# Remodelling a Helical Minibinder on a MarR-Family Regulator

## The target and the starting pose

The target is a DNA-binding transcriptional regulator of the MarR family, from Microbacterium sp. cf046. All structures here, and every gain, loss or tie between designs, are computed estimates, not measurements.

Target sequence: MATSGSEWLDGIAYRIWLTSQSVGARFVEVVEHPDVTVTQLGLAVHLDELGAMSASDLSRILKITPQGVSKALRQLEVLGWVSRSPHPDHGRIILFEITDAGRAIALQGRHDAARANREIETLLQAFDLSTLQAALSAVRRGLDQKGKDAGLNE

The binder is a 92-residue helical minibinder.

Starting design: MDEILKELLKLDKDLEKIIKLLVENGKYKLASIFIEASNDVFNIIYDYGKENYGDELKIYEYDPGLKERAKKVLGYRKEVRKILKELKREAQ

Modelled complex:
Amino acid sequence: MATSGSEWLDGIAYRIWLTSQSVGARFVEVVEHPDVTVTQLGLAVHLDELGAMSASDLSRILKITPQGVSKALRQLEVLGWVSRSPHPDHGRIILFEITDAGRAIALQGRHDAARANREIETLLQAFDLSTLQAALSAVRRGLDQKGKDAGLNE
Amino acid sequence: MDEILKELLKLDKDLEKIIKLLVENGKYKLASIFIEASNDVFNIIYDYGKENYGDELKIYEYDPGLKERAKKVLGYRKEVRKILKELKREAQ
């Protein structure tokens, strides 16, 4: 009897990881925009909602590698959906901000994301959604704080 | 312009030509692979400029056509992705 294998498969950490893989795969399927990748869409939406941000901030927030963020931002810039500007308080830092053309892409991204989100909420209709959201936030904040305390955020 | 940058820019030009041919001949899966390679080479050229000139945008002074080729490659990506998504939808 493989009791340790069952304990791993039933563990909350593994279940969260598998769920995130399934949600990610569904989001990729739902995004119907031929012009952008899911990463680029996420960047555009965040820049539209949060305002101008550095590549480092985007990497941290979206949990995407700095190289992945840089690659995506360069392509969005080539398309004219994102532009550079100097940081008002730190002249060596480059901020990226969405252009008017990029806002149209961000709007479509929100619509696609909202559709995927409603689908997931329907699957969760028997549960208290606010409690689930608070639990997931507590885990994410707690793990992010442990990374900062151990110096693992670079 | 040094020899490494010259060869990277030549590769970028050749990839765009190959992508165009693959799309024109309906080789969309292969085109998709070469589009990703072209985007990676474009990013390498940016990194090279940052590390060797201190300014990744300086690469455009050495090859004014670089940005236009990148736009063309992203245009092919749009076309290929639409076609591949439609074929996948029809198979379901």

In the starting pose, binder helices 2, 3 and 4 meet two neighbouring parts of the target. One is helical and presents K71, R74, Q75, V78 and L79, with R84 on a nearby strand; the other is the loop from V31 to T37. Binder helix 2 brings acids to the basic residues: E36 and D40 pair with the target's K71, and D47 with its R74. On helix 3, E56 forms salt bridges with R74 and R84. The greasy centre is the target's V78, covered by the binder's F42, A70, K71 and L74. Further along helix 4, R77, K78, R81 and K82 reach the loop around P34, D35 and V36. This design is the first baseline.

## The loop end of helix 4 and the middle of helix 2

The first mutant carries K78G, near the loop end of helix 4. It is more likely to bind, by the model, and becomes the baseline. K78 packs against the target's P34 and D35 and forms a salt bridge with D35; G78 has no side chain and only grazes them. The lost contacts don't explain the gain, though they suggest that this salt bridge is worth little in the prediction.

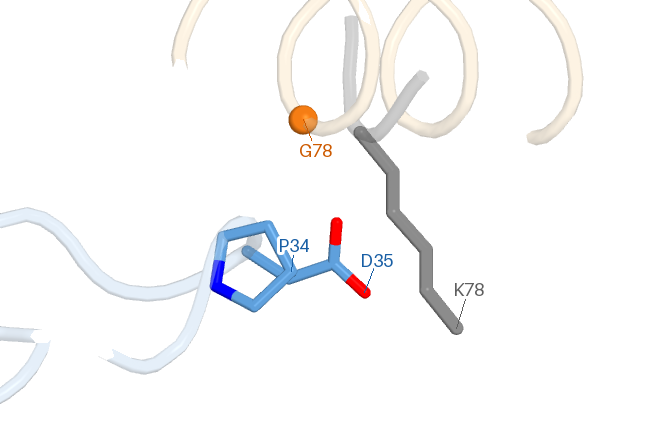
Close-up of K78G, with the old side chain in gray, the new one in orange and target residues P34 and D35 in blue. Here and below, any dashes link polar atoms that lie close in one sampled model; some don't hold up in repeat predictions, and the text doesn't count them.

The next mutant joins N43W + K67M, on helices 2 and 4. The calculation disfavors it strongly, and the baseline stays. N43 lies against the target's K71 and hydrogen-bonds to R74, while K67 only brushes E77 and V78. The mutant has no reliable predicted pose, so its new contacts can't be read. Tryptophan's bulk may be hard to fit where asparagine sat, but the pair doesn't separate the two mutations.

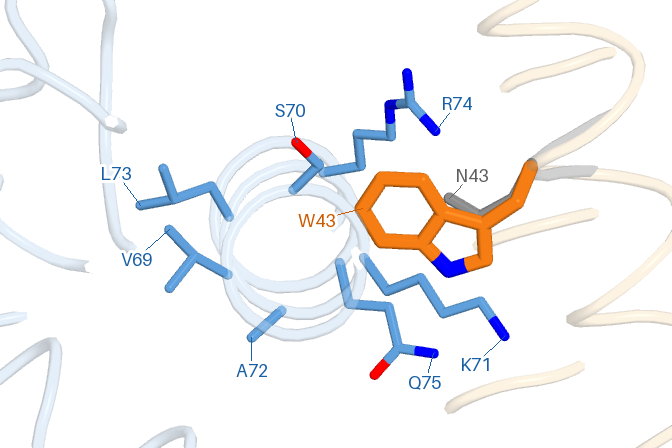
Close-up of N43W laid onto the earlier design's pose, with target residues V69 to Q75.

A70K is tested alone, on the part of helix 4 that faces the target's V78. This mutant is far less likely to bind, by the model, and is dropped. K70 still packs on V78, but nearby contacts change: D40 loses its salt bridge with K71, E56 its bridge with R74, and R77 its hydrogen bond to Q40. Y46 gains one to R84. A likely reason is that a long, charged lysine suits a greasy contact poorly where a small alanine fitted.

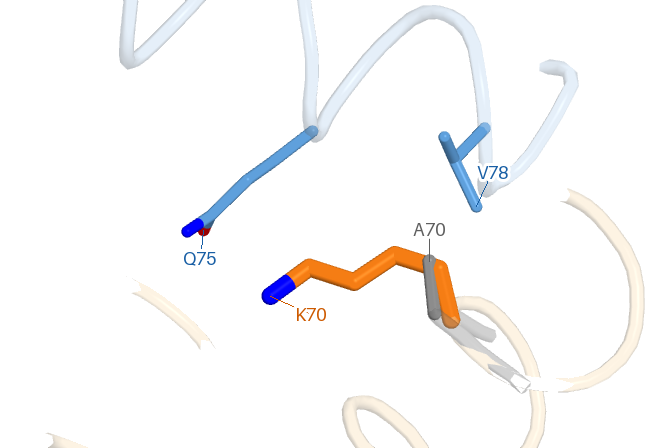
Close-up of A70K, with target residues Q75 and V78.

## Helix 2 over R74, and the edges of the site

N39L + Y46L places two leucines on helix 2. The mutant is favored by the calculation and becomes the new baseline. Position 39 barely reaches the target's Q75 before and after, and position 46 packs on R74 as either tyrosine or leucine. The listed contacts therefore don't account for the gain, and the pair leaves open which leucine matters.

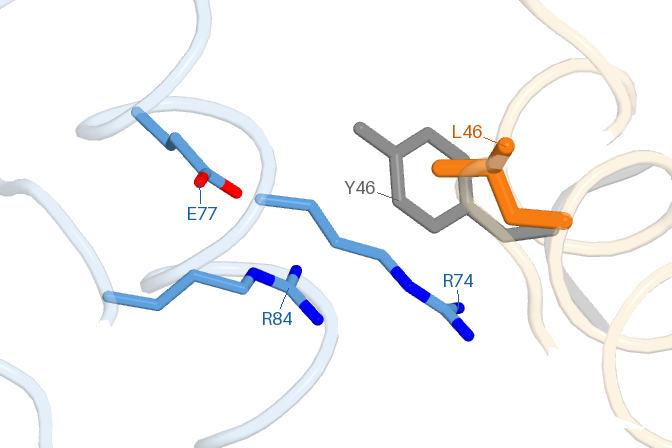
Close-up of Y46L, with target residues R74, E77 and R84.

K27E + K82R changes a loop residue away from the target and a lysine near the end of helix 4. By the model, this mutant is about as likely to bind as the baseline, which is kept. Residue 27 has no steady contact in either form. R82 gains packing on P34 and a salt bridge with D35, but E56 now sits near the target's E77, a like charge that may offset some of the benefit.

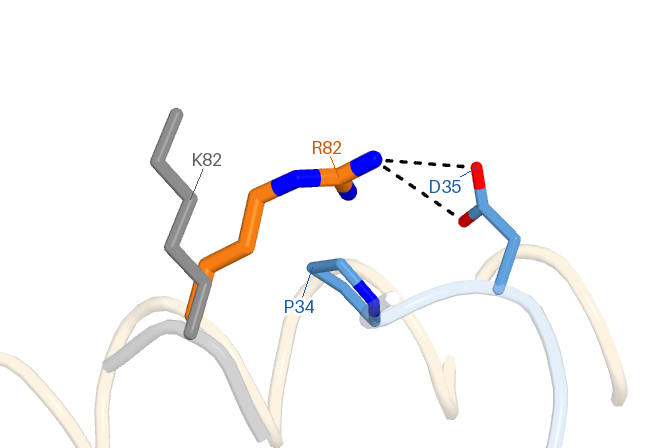
Close-up of K82R, with target residues P34 and D35.

E56W + K85Y alters helix 3 and the far end of helix 4. The mutant is less likely to bind, by the model, and is not carried forward. E56 makes salt bridges with the target's R74 and R84; W56 still packs on both but has no charge to pair with them. K85 hydrogen-bonds to the backbone of E29, and Y85 has no steady contact. Lost polar pairing is a plausible reason, though its share at each position is unknown.

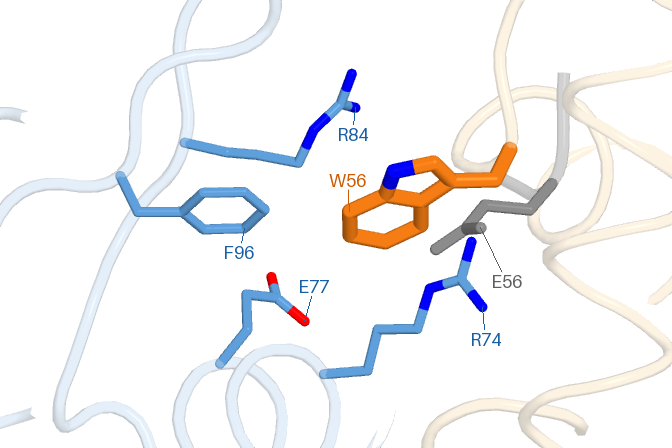
Close-up of E56W, with target residues R74, E77, R84 and F96.

## Around V78 and along the loop

F42T + G78I changes the V78 contact on helix 2 and the loop contact on helix 4. Strongly disfavored by the calculation, this mutant leaves the baseline in place. F42 covers V78, whereas T42 makes no steady contact. I78 does pack on P34 and D35, and K82 joins it on P34. The likeliest reading is that the added loop contacts don't repay the loss of a large aromatic side chain from V78.

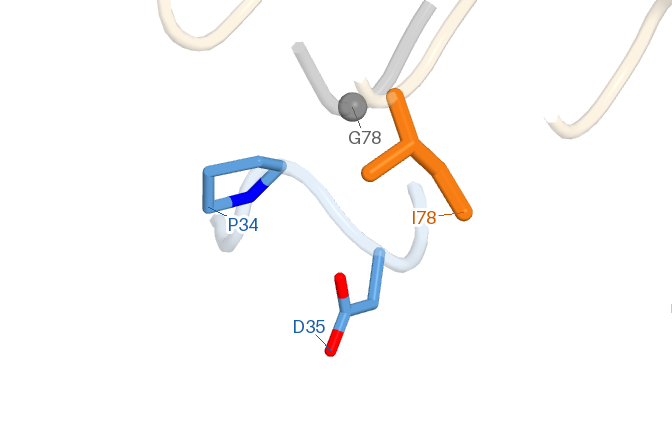
Close-up of G78I, with target residues P34 and D35.

L74Y + R81K stays on helix 4. This mutant is less likely to bind, by the model, so the baseline holds. L74 packs on the target's Q75, V78 and L79; Y74 keeps the first two but loses L79. K81 touches only P34, where R81 also brushed V36 and T37. Tyrosine is larger and more polar than leucine, which may suit this greasy patch less well, but R81K could contribute.

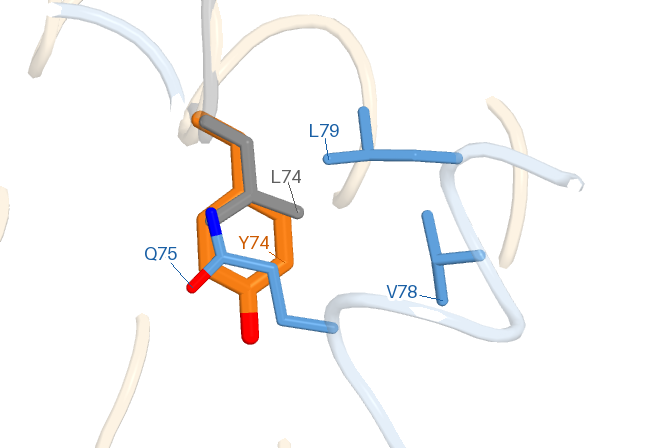
Close-up of L74Y, with target residues Q75, V78 and L79.

L46N + L74A trims a leucine on each of helices 2 and 4. The calculation disfavors the mutant by a wide margin, and it is set aside. In the baseline, L46 packs on R74 and L74 on Q75, V78 and L79. The mutant has no dependable pose from which to read new contacts. Both mutations remove greasy surface, a probable shared cause.

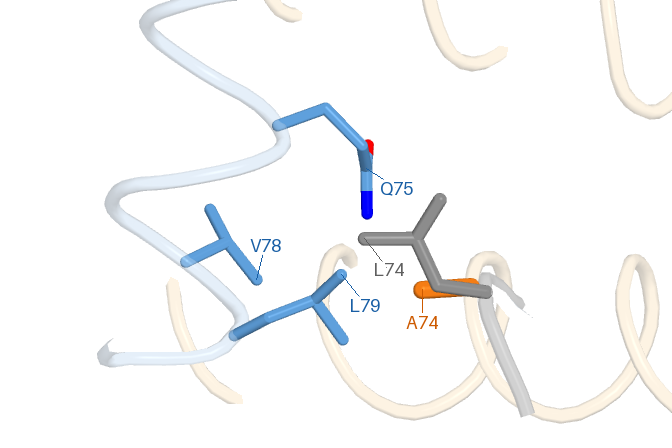
Close-up of L74A, with target residues Q75, V78 and L79.

K82R now appears by itself. Alone, it is neither more nor less likely to bind, by the model, and the baseline is unchanged. R82 packs on P34, which K82 does not steadily touch, and R77 gains a hydrogen bond to the backbone of D35. These extra contacts at the rim seem to add little.

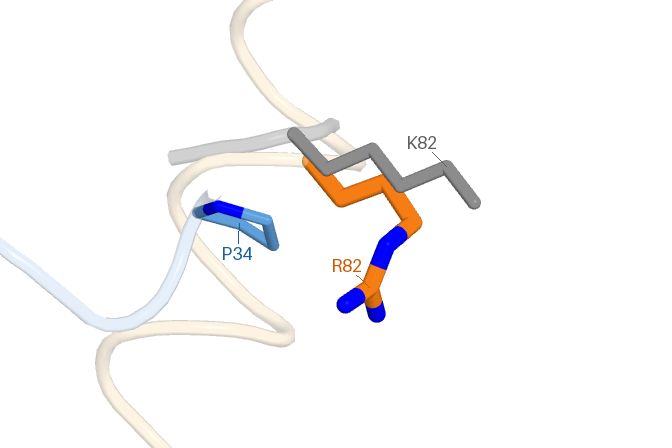
Close-up of K82R, with target residue P34.

## The charged contacts with K71 and R74

E56K + K71E reverses two charges on the binder, on helices 3 and 4. This mutant is far less likely to bind, by the model, and is rejected. E56 pairs with the target's R74 and R84, while the binder's own K71 packs on V78. No trustworthy pose emerges for the mutant. A lysine at 56 would face two arginines, so repulsion is a reasonable suspect, though K71E may also do harm.

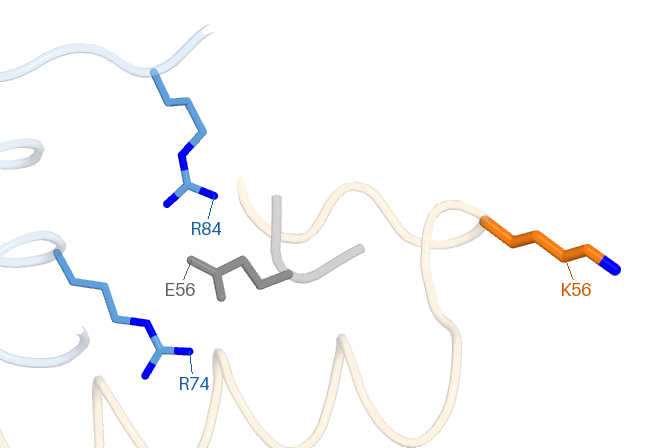
Close-up of E56K laid onto the earlier design's pose, with target residues R74 and R84.

N43D + R77Q makes one residue acidic and another neutral. The calculation rates the mutant level with the baseline, which is retained. D43 keeps the packing on K71 and the backbone hydrogen bond to R74, and exchanges its side-chain hydrogen bond to R74 for a salt bridge. Q77 loses R77's hydrogen bonds to Q40 and Q75. A gain at 43 may be cancelling a loss at 77, but the pair can't show it.

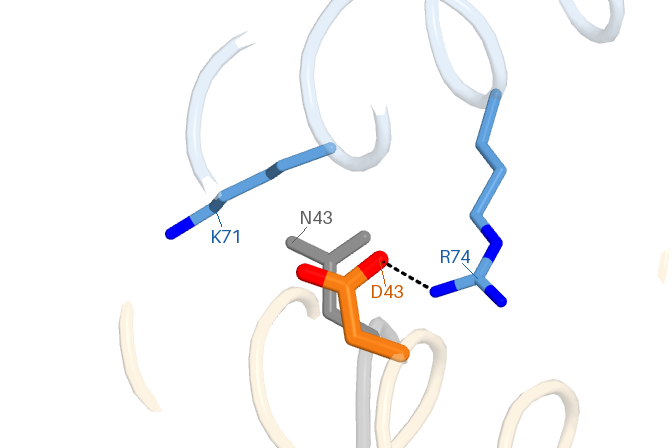
Close-up of N43D, with target residues K71 and R74.

S32A + R81K joins a helix 2 position without steady target contact to one beside the loop. By the model, this mutant and the baseline are about equally likely to bind, so nothing is carried forward. K81 hydrogen-bonds to the backbone of V36, where R81 only brushes the loop. Lysine keeps the positive charge, which may be why the swap is tolerated here.

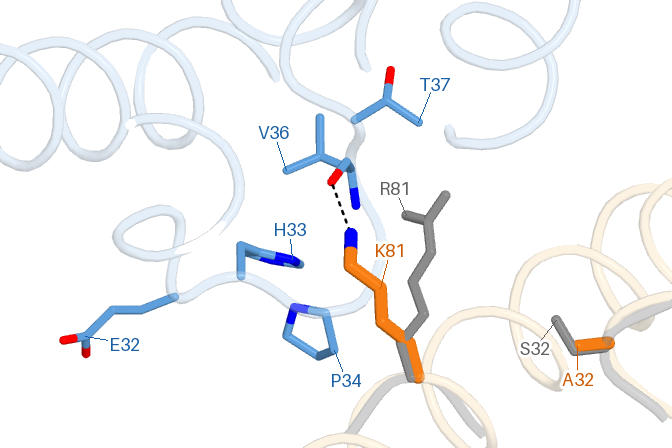
Close-up of R81K and S32A, with target residues E32, H33, P34, V36 and T37.

I33K + N43D brings the aspartate back with a different partner. The mutant is favored by the calculation and becomes the baseline. D43 again forms its salt bridge with R74, and R77 gains a hydrogen bond to the backbone of D35. Residue 33 has no steady target contact in either form. The new charge pairing is a plausible source of the gain, but I33K could also help, perhaps within the binder itself.

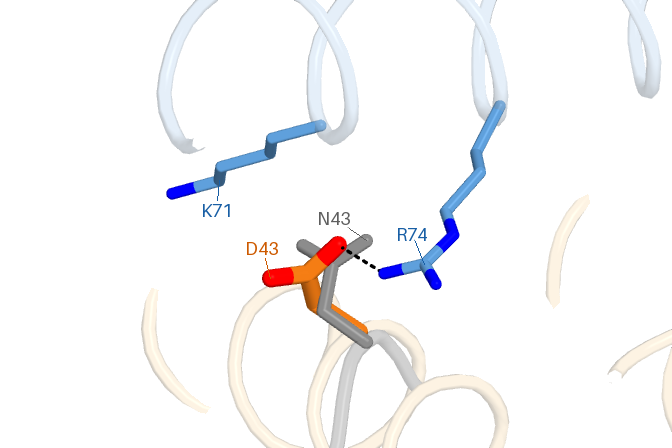
Close-up of N43D, with target residues K71 and R74.

## Helix 4 from V78 to the rim

A70L + G78R enlarges two helix 4 positions. This mutant is disfavored by the calculation, and the baseline stands. L70 still packs on V78, but F42 and L74 lose their contacts with it. R78 gains packing on P34 and D35 and a salt bridge with D35. Leucine's extra size may crowd its neighbours away from V78, a loss the new loop contacts don't make up.

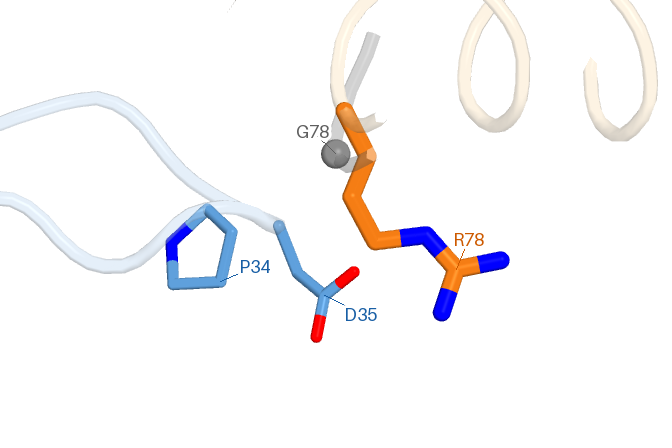
Close-up of G78R, with target residues P34 and D35.

K82M replaces the rim lysine with an uncharged side chain. The mutant is no more and no less likely to bind, by the model, and the baseline remains. M82 packs on P34, which K82 barely reaches; as with arginine, the added contact brings no predicted gain.

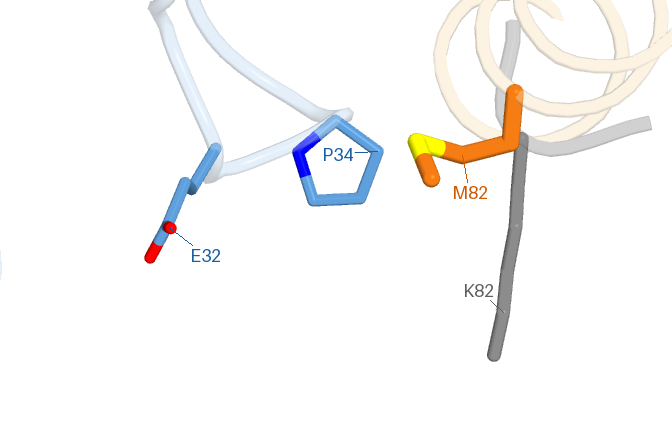
Close-up of K82M, with target residues E32 and P34.

## What this surface wants from a binder

The overall best is therefore the I33K + N43D mutant, which also carries K78G, N39L and Y46L. By the model, it is far more likely to bind than the starting design.

Final design: MDEILKELLKLDKDLEKIIKLLVENGKYKLASKFIEASLDVFDIILDYGKENYGDELKIYEYDPGLKERAKKVLGYRGEVRKILKELKREAQ

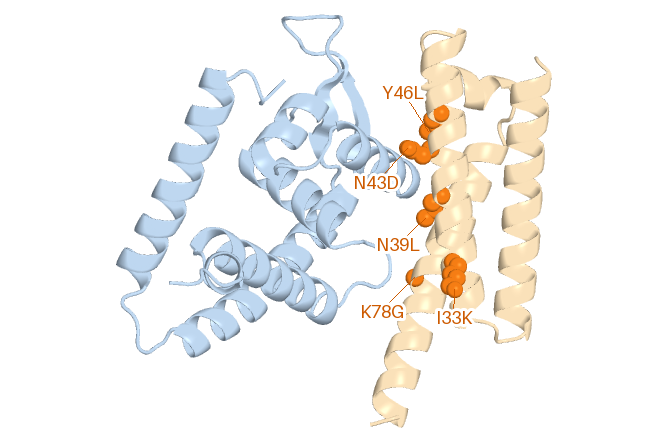
The whole final complex, with the target in pale blue, the binder in pale orange and the side chains that differ from the start as orange spheres.

The predictions favor a greasy centre framed by acids. Around the target's V78, they favor phenylalanine at 42, a small alanine at 70 and leucine at 74. Lysine at 70 is strongly disfavored on its own; the other replacements at these three positions all fail in pairs, so their individual costs are less certain. Leucine at 46 belongs to a favored pair, and asparagine there to a strongly disfavored one.

Facing K71, R74 and R84, the binder needs negative charge. Both mutants that lose E56 do worse, though each carries a second mutation. Aspartate at 43 suits R74 and appears in one tie and one gain, while D40 and D47 pair with K71 and R74 but are never tested.

Near the loop, more contact is not reliably better. Glycine at 78 beats lysine in a direct comparison, and isoleucine and arginine there appear only in losing pairs. Position 82 accepts lysine, arginine or methionine with little predicted effect. The main things to avoid are a positive charge against V78, a lost acid beside the arginines, and rim contacts bought at the expense of the centre.